A binder for this site has to cover small hydrophobic patches scattered among charged side chains and exposed backbone, much of it in loops, so burying surface also means finding partners for polar groups. The target is a HIT domain-containing protein from a Candidatus Saccharibacteria bacterium, and the binder is a 66-residue minibinder. Nothing here has been assayed: the structures and all effects on binding are computed.

Target sequence: MQQPSIFTRIINGEIPCHKIYEDDRVLAFLTTNPVADGHTLVVPKTQVDQIWDLEPNDYDYLWKTAQKIALHLRTVMDVDRVGVVVKGFEVPHTHIHLIPVSIHSGISFDPDPPASAADDDALAAIAERIRL

Starting binder: SAREEFKRALRRMLNMVKGDAELAIEIIRDQADYYVKQLKRMGMNLTKEELIELAKEIIEEILAEQ

Predicted starting complex, target first:
């Protein structure tokens, strides 16, 4: 039997949260560790570690719900964009970060560009290894 | 580093539980297999007991920063 994650404890009401949205399948709440005002976590009530391991219907529902919330955030927070991050590591429970971002917010998801373009032969070799 | 990544995770968890160190340790213990595995992938091999002792040490560090 899987032990509850901290997000399952939040879902169950054992740990309080600043709720943004809830239905019978998804809970969304403000992170206590924001990188910007309105930084929201969208969490499936099913406890699965990695988002890629969700059952397809849960996966689709999670993303549709995240889209709805992101559209709402963009309007309410009056920002240029809503950044989306899925990373994990800290909590073994799927969560999507929605981060309200404007051009001068000082928050960047863009890495510095390399000094030169990647080697074309190396890219072709990698593409050959990956290609479906 | 593995330790810095684990400290970041513990700081996040402490914020979620409003500084309740006992609850944070309980959550880490409940998920010990996960954290041992993740830290091992980052080059830190710990037993579950060593993980808990490290978590306690790091939590004390975080609370002392306040």
């Amino acid at each position: 039997m899987q032990q509850p994650s901290i997000f399952t404890r939040i879902i169950n009401g054992e740990i309080p949260c600043h709720k943004i949205y809830e239905d019978d399948r998804v809970l969304a709440f403000l992170t206590t560790n924001p990188v910007a005002d309105g930084h929201t976590l969208v969490v499936p009530k099913t406890q699965v570690d990695q988002i890629w391991d969700l059952e397809p219907n849960d996966y689709d529902y999670l993303w549709k719900t995240a889209q709805k919330i992101a559209l709402h955030l963009r309007t309410v927070m009056d920002v240029d964009r809503v950044g989306v991050v899925v990373k994990g590591f800290e909590v073994p429970h799927t969560h999507i970060h929605l981060i309200p971002v404007s051009i001068h917010s000082g928050i960047s998801f863009d890495p510095d560009p390399p000094a030169s373009a990647a080697d074309d032969d190396a890219l072709a070799a990698i593409a050959e290894r990956i290609r479906l | 580093s593995a330790r810095e990544e684990f400290k970041r995770a513990l700081r996040r968890m402490l914020n979620m539980v409003k500084g309740d160190a006992e609850l944070a340790i309980e959550i880490i213990r409940d998920q010990a297999d996960y954290y041992v595995k993740q830290l091992k992938r980052m080059g830190m091999n710990l037993t579950k007991e060593e993980l808990i002792e490290l978590a306690k040490e790091i939590i004390e560090e975080i609370l002392a920063e306040q």

On the binder's first helix, Ala9 and Arg12 meet target Glu90, Arg12 and Asn15 hydrogen-bond to Asn33, and Met16 rests on Ile6. On its second helix, Leu23 and Ile27 cover target Ile15 and Ile6, while Glu26 and Asp30 pair with Arg9. Further along, binder Gln31, Tyr34 and Tyr35 hydrogen-bond to the target backbone at Gln3, Phe89 and Glu90, respectively.

The first variant carries Y34L, in the second helix, and its predicted binding strength is lower than that of the starting design, which remains the current lead. Besides bonding to target Phe89, the tyrosine lies against Pro92. Leucine has neither ring nor hydroxyl, and no reliable bound arrangement emerges to show which loss matters.

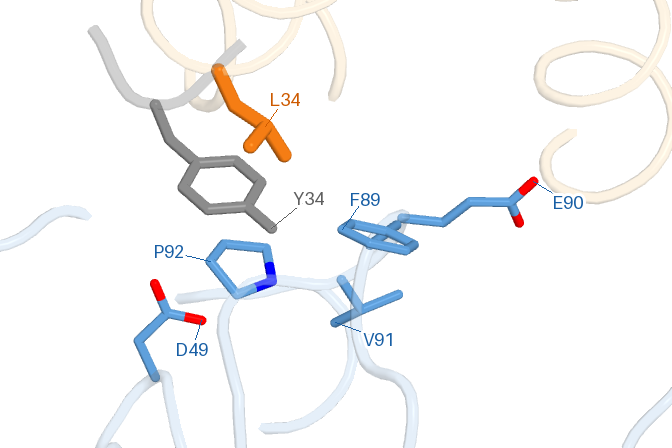
Y34L, with the old side chain in gray, the new one in orange, and target residues including Phe89 and Pro92 in blue. Throughout, dashed lines are the polar contacts of just the one model drawn; a bond that most other predictions lack is treated as absent in the text.

Relative to the current lead, K18R, in the loop between the first two helices, is predicted to make a better binder. Lysine only grazes target Pro16, whereas arginine settles against it and donates a hydrogen bond to its backbone, plausibly through its longer reach. Arg18 is carried forward.

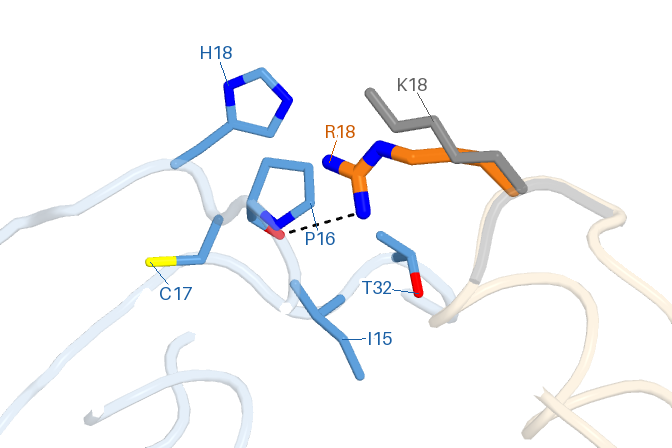
K18R beside target Ile15, Pro16 and His18.

With Y34N, modelled affinity goes down. Tyrosine spans target Phe89 and Pro92, but the asparagine variant cannot be placed with confidence. A short side chain able to hydrogen-bond is apparently no substitute for the ring.

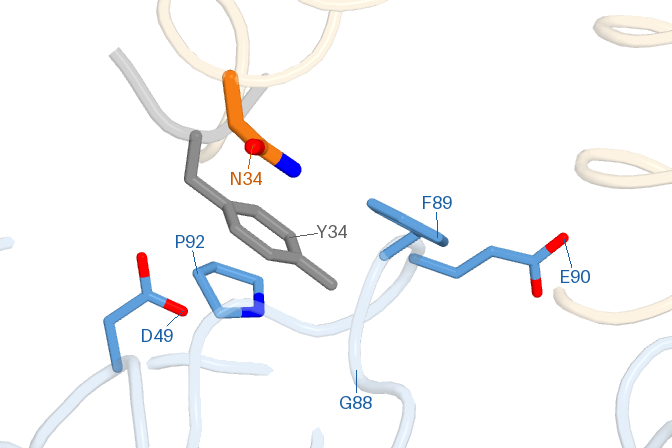
Y34N near target Phe89, Glu90 and Pro92.

Should R18M be made, recognition of the target is expected to continue about unaltered. Methionine gives up the hydrogen bond to target Pro16 but still leans on that residue, which suggests that packing is what arginine adds over lysine. The current lead keeps Arg18.

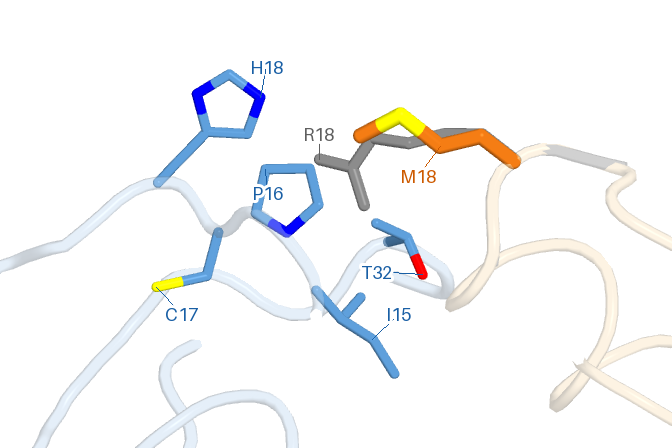
R18M with target Ile15, Pro16 and Cys17.

For D30M, in the second helix, predicted affinity decreases. Methionine preserves the contact with target Gln3 but cannot form the salt bridge to Arg9. Elsewhere, binder Met16 and Arg18 lose hydrogen bonds to target Thr32 and Pro16, and new contacts from the first helix to target Asp112, Pro113 and Ala117 apparently do not compensate.

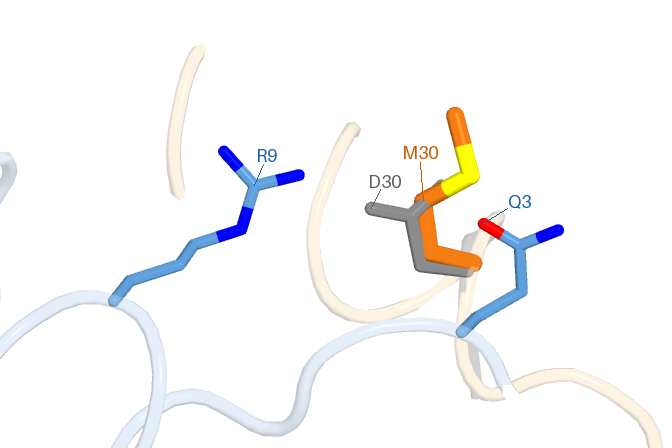
D30M near target Gln3 and Arg9, with the old binder superimposed on the new pose.

Computed binding strength for M16Y, in the first helix, seems level with the current lead. The larger ring extends the packing from target Ile6 to Phe7 and Leu41, but binder Arg12 loses its salt bridge to target Glu90. Gain and loss may cancel, and Met16 stays.

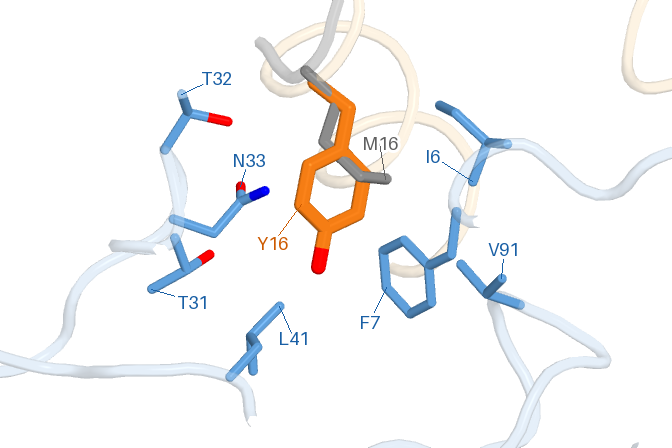
M16Y among target Ile6, Phe7, Thr32 and Leu41.

Relative to the current lead, Y34W gives a roughly equivalent binder in the prediction. Tryptophan spreads across the target loop from Phe89 to Pro92 and hydrogen-bonds to Asp49 in place of the Phe89 backbone. Another aromatic ring thus seems acceptable, though the extra surface brings no clear benefit and is not adopted.

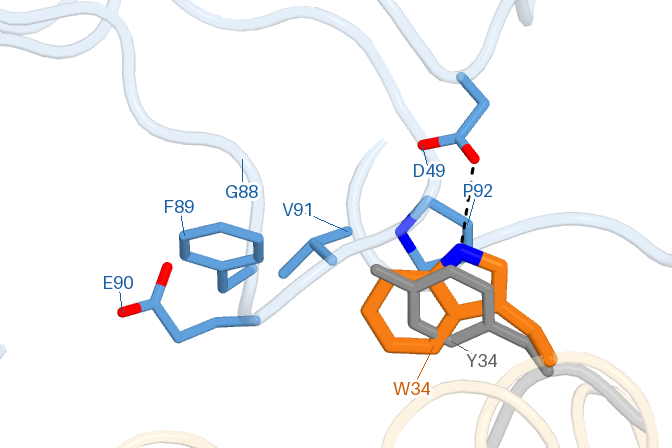
Y34W with target Asp49 and the loop from Gly88 to Pro92.

With D30Q, predicted affinity drops. Glutamine still touches target Gln3 and even hydrogen-bonds to Arg9, but the salt bridge is gone. Since both neutral replacements fare worse than aspartate, the negative charge is probably what counts here.

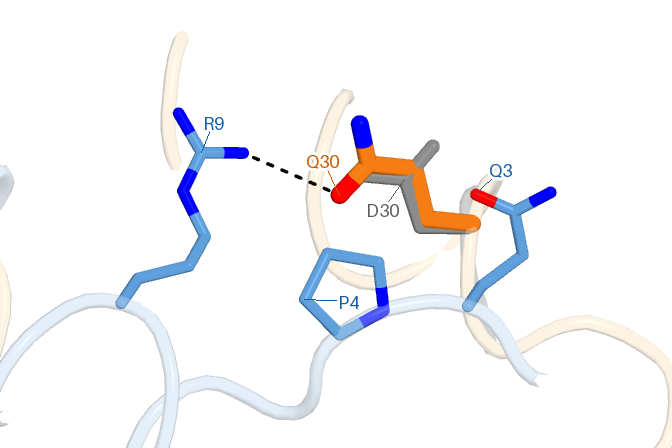
D30Q beside target Gln3, Pro4 and Arg9, with the old binder overlaid on the new pose.

If Q31N is made, modelled recognition stays much the same. The shorter amide moves its hydrogen bond from the backbone of target Gln3 to that of Pro4 and lets go of Pro92. One backbone partner seems about as good as the other, and the current lead is unchanged.

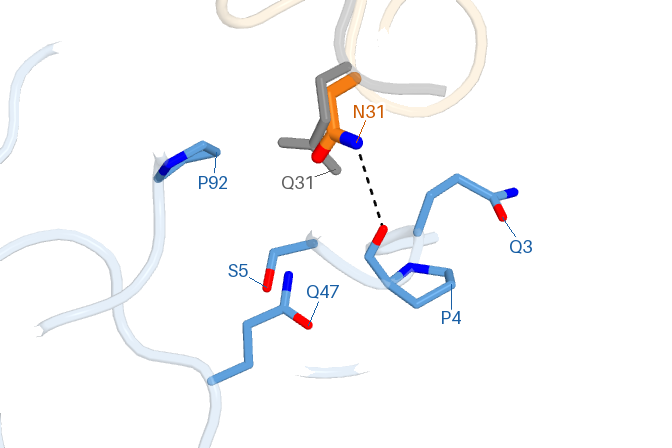
Q31N near target Gln3, Pro4 and Pro92.

The E26Q variant's predicted affinity is essentially maintained. Glutamate forms a salt bridge with target Arg9, which glutamine scarcely reaches. Of the binder's acids facing that arginine, Asp30 therefore looks the more important, although Glu26 is retained.

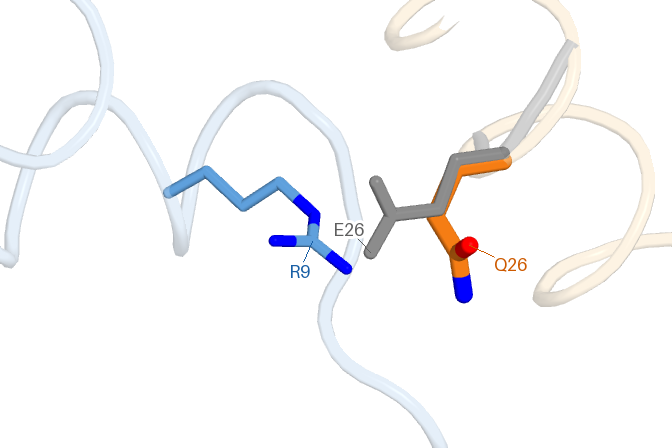
E26Q and target Arg9.

Binding strength for R8K, in the first helix, is computed to be about level with the current lead. Neither side chain makes a lasting contact with the target, and the charge is conserved, so there is little for the interface to register. Arg8 stays.

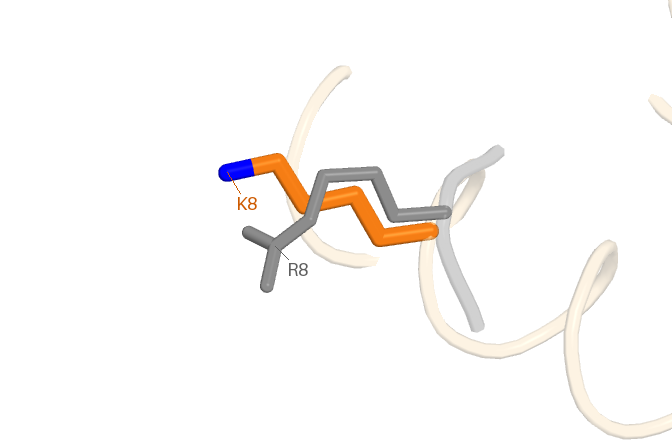
R8K, with no target residue near enough to draw.

Relative to the current lead, Q31E, A32S and Y34F together are predicted to make a poorer binder. Glu31 hydrogen-bonds to the backbone of target Ile6 instead of Gln3, while Ser32, like the alanine, has no steady partner. Phe34 lies along the target's Phe89 to Pro92 loop without tyrosine's hydrogen bond. Meanwhile, binder Ala9 and Tyr35 both lose hold of target Glu90. This variant alone cannot apportion the blame, and it is set aside.

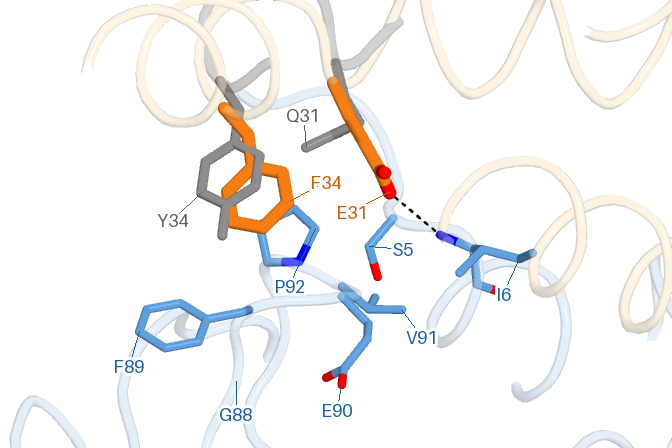
Y34F and Q31E with target Ile6, Phe89, Glu90 and Pro92.

With Y34F alone, modelled affinity goes up. The ring loses its bond to the target Phe89 backbone but now packs against Glu90 as well as Phe89 and Pro92. Binder Met16 and Arg18 also lose hydrogen bonds, so the contacts do not fully explain the gain. Across the changes at position 34, aromatic packing appears to matter more than the hydroxyl. Phe34 joins the current lead.

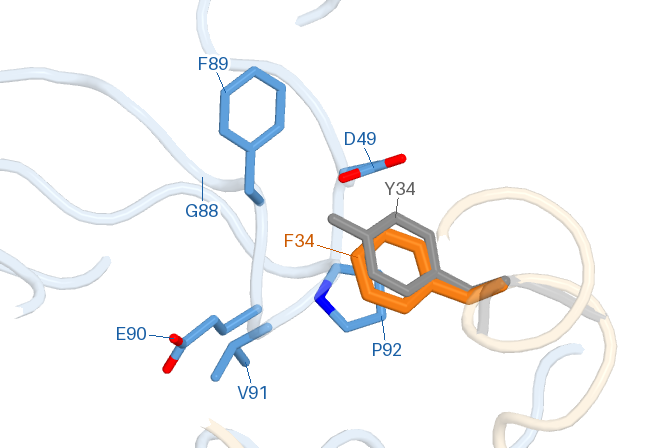
Y34F against target Phe89, Glu90 and Pro92, with the old binder superimposed on the new pose.

Should Q31E now be made by itself, recognition is predicted to deteriorate sharply. Glutamate keeps the contact with target Pro92 and gains a hydrogen bond to the Ile6 backbone, yet binder Ala9 and Tyr35 again disengage from target Glu90. An added negative charge near this acidic residue may cost more than the new bond repays. The variant is not kept.

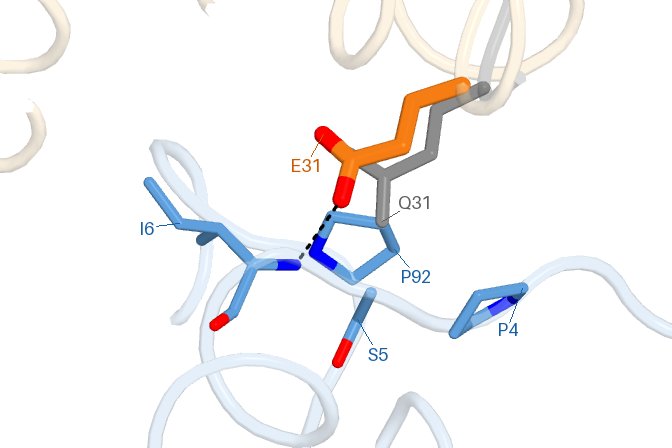
Q31E among target Pro4, Ser5, Ile6 and Pro92.

For the variant combining R11G, Q31E and Y35K, predicted affinity increases greatly. Glu31 again bonds to the target Ile6 backbone, but this time position 35, now lysine, holds on to the backbone of target Glu90. In the first helix, Gly11 surrenders most of arginine's contact with target Ala115. One reading is that Lys35, a helical turn from Glu31, offsets its charge and so makes the Ile6 bond affordable. Neither Y35K nor R11G is tested alone, however, so the credit belongs to the combination, and all three changes are carried forward.

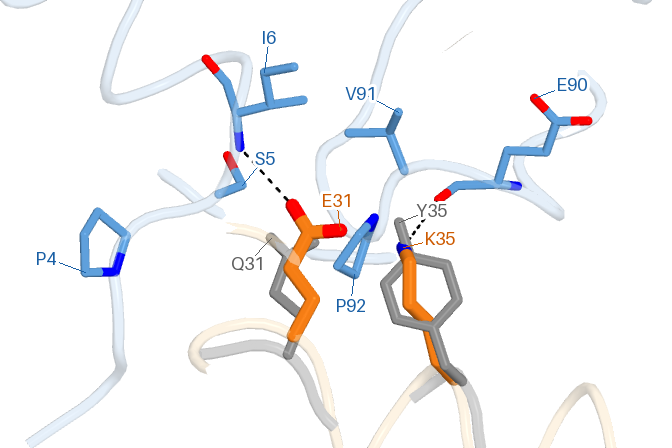
Q31E and Y35K with target Ile6, Glu90 and Pro92.

Predicted binding strength for Q38N, further along the second helix, is higher than for the current lead. Glutamine only brushes target Phe89, whereas asparagine hydrogen-bonds to its backbone. The shorter amide seems better placed to supply the kind of bond that binder Tyr34 once made, and Asn38 is kept.

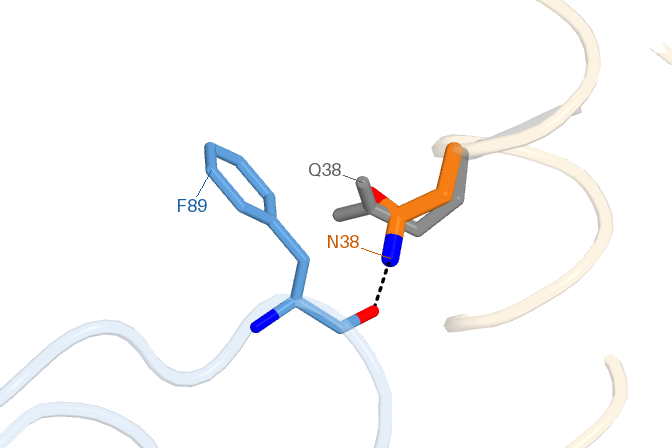
Q38N beside target Phe89.

The best design overall thus carries R11G, K18R, Q31E, Y34F, Y35K and Q38N. It is predicted to bind far better than the start, with a confidently modelled interface.

Final binder: SAREEFKRALGRMLNMVRGDAELAIEIIRDEADFKVKNLKRMGMNLTKEELIELAKEIIEEILAEQ

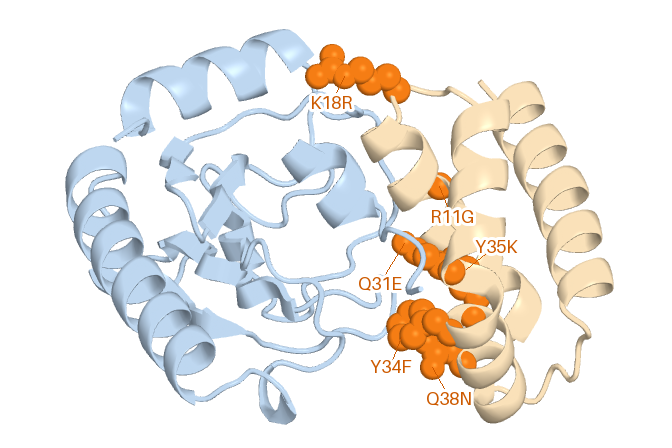
The final complex, with the target in pale blue, the binder in pale orange, and side chains that differ from the start as orange spheres.

The predictions favor a binder whose second helix grips the target's Phe89 to Pro92 loop. That calls for an aromatic ring at binder position 34, with phenylalanine the best of those tried, and hydrogen-bond donors to the loop's backbone at 35 and 38, here lysine and asparagine. Binder position 30 wants an acid facing target Arg9, and position 18 a side chain that packs against target Pro16, as arginine and methionine do. In the final model, Arg18 also pairs with target Asp120.

Binder Met16, Leu23 and Ile27 provide hydrophobic cover for target Ile6 and Ile15, while binder Arg12 and Asn15 tie into target Asn33 and the loop from Asp112 to Ser116, although of these only Met16 is varied. Binder positions 8, 16 and 26 tolerate the changes tried. The predictions argue against a smaller, nonaromatic residue at 34, a neutral one at 30, and glutamate at 31 on its own. That glutamate is favored only in the company of Gly11 and Lys35, where the hold on target Glu90 survives.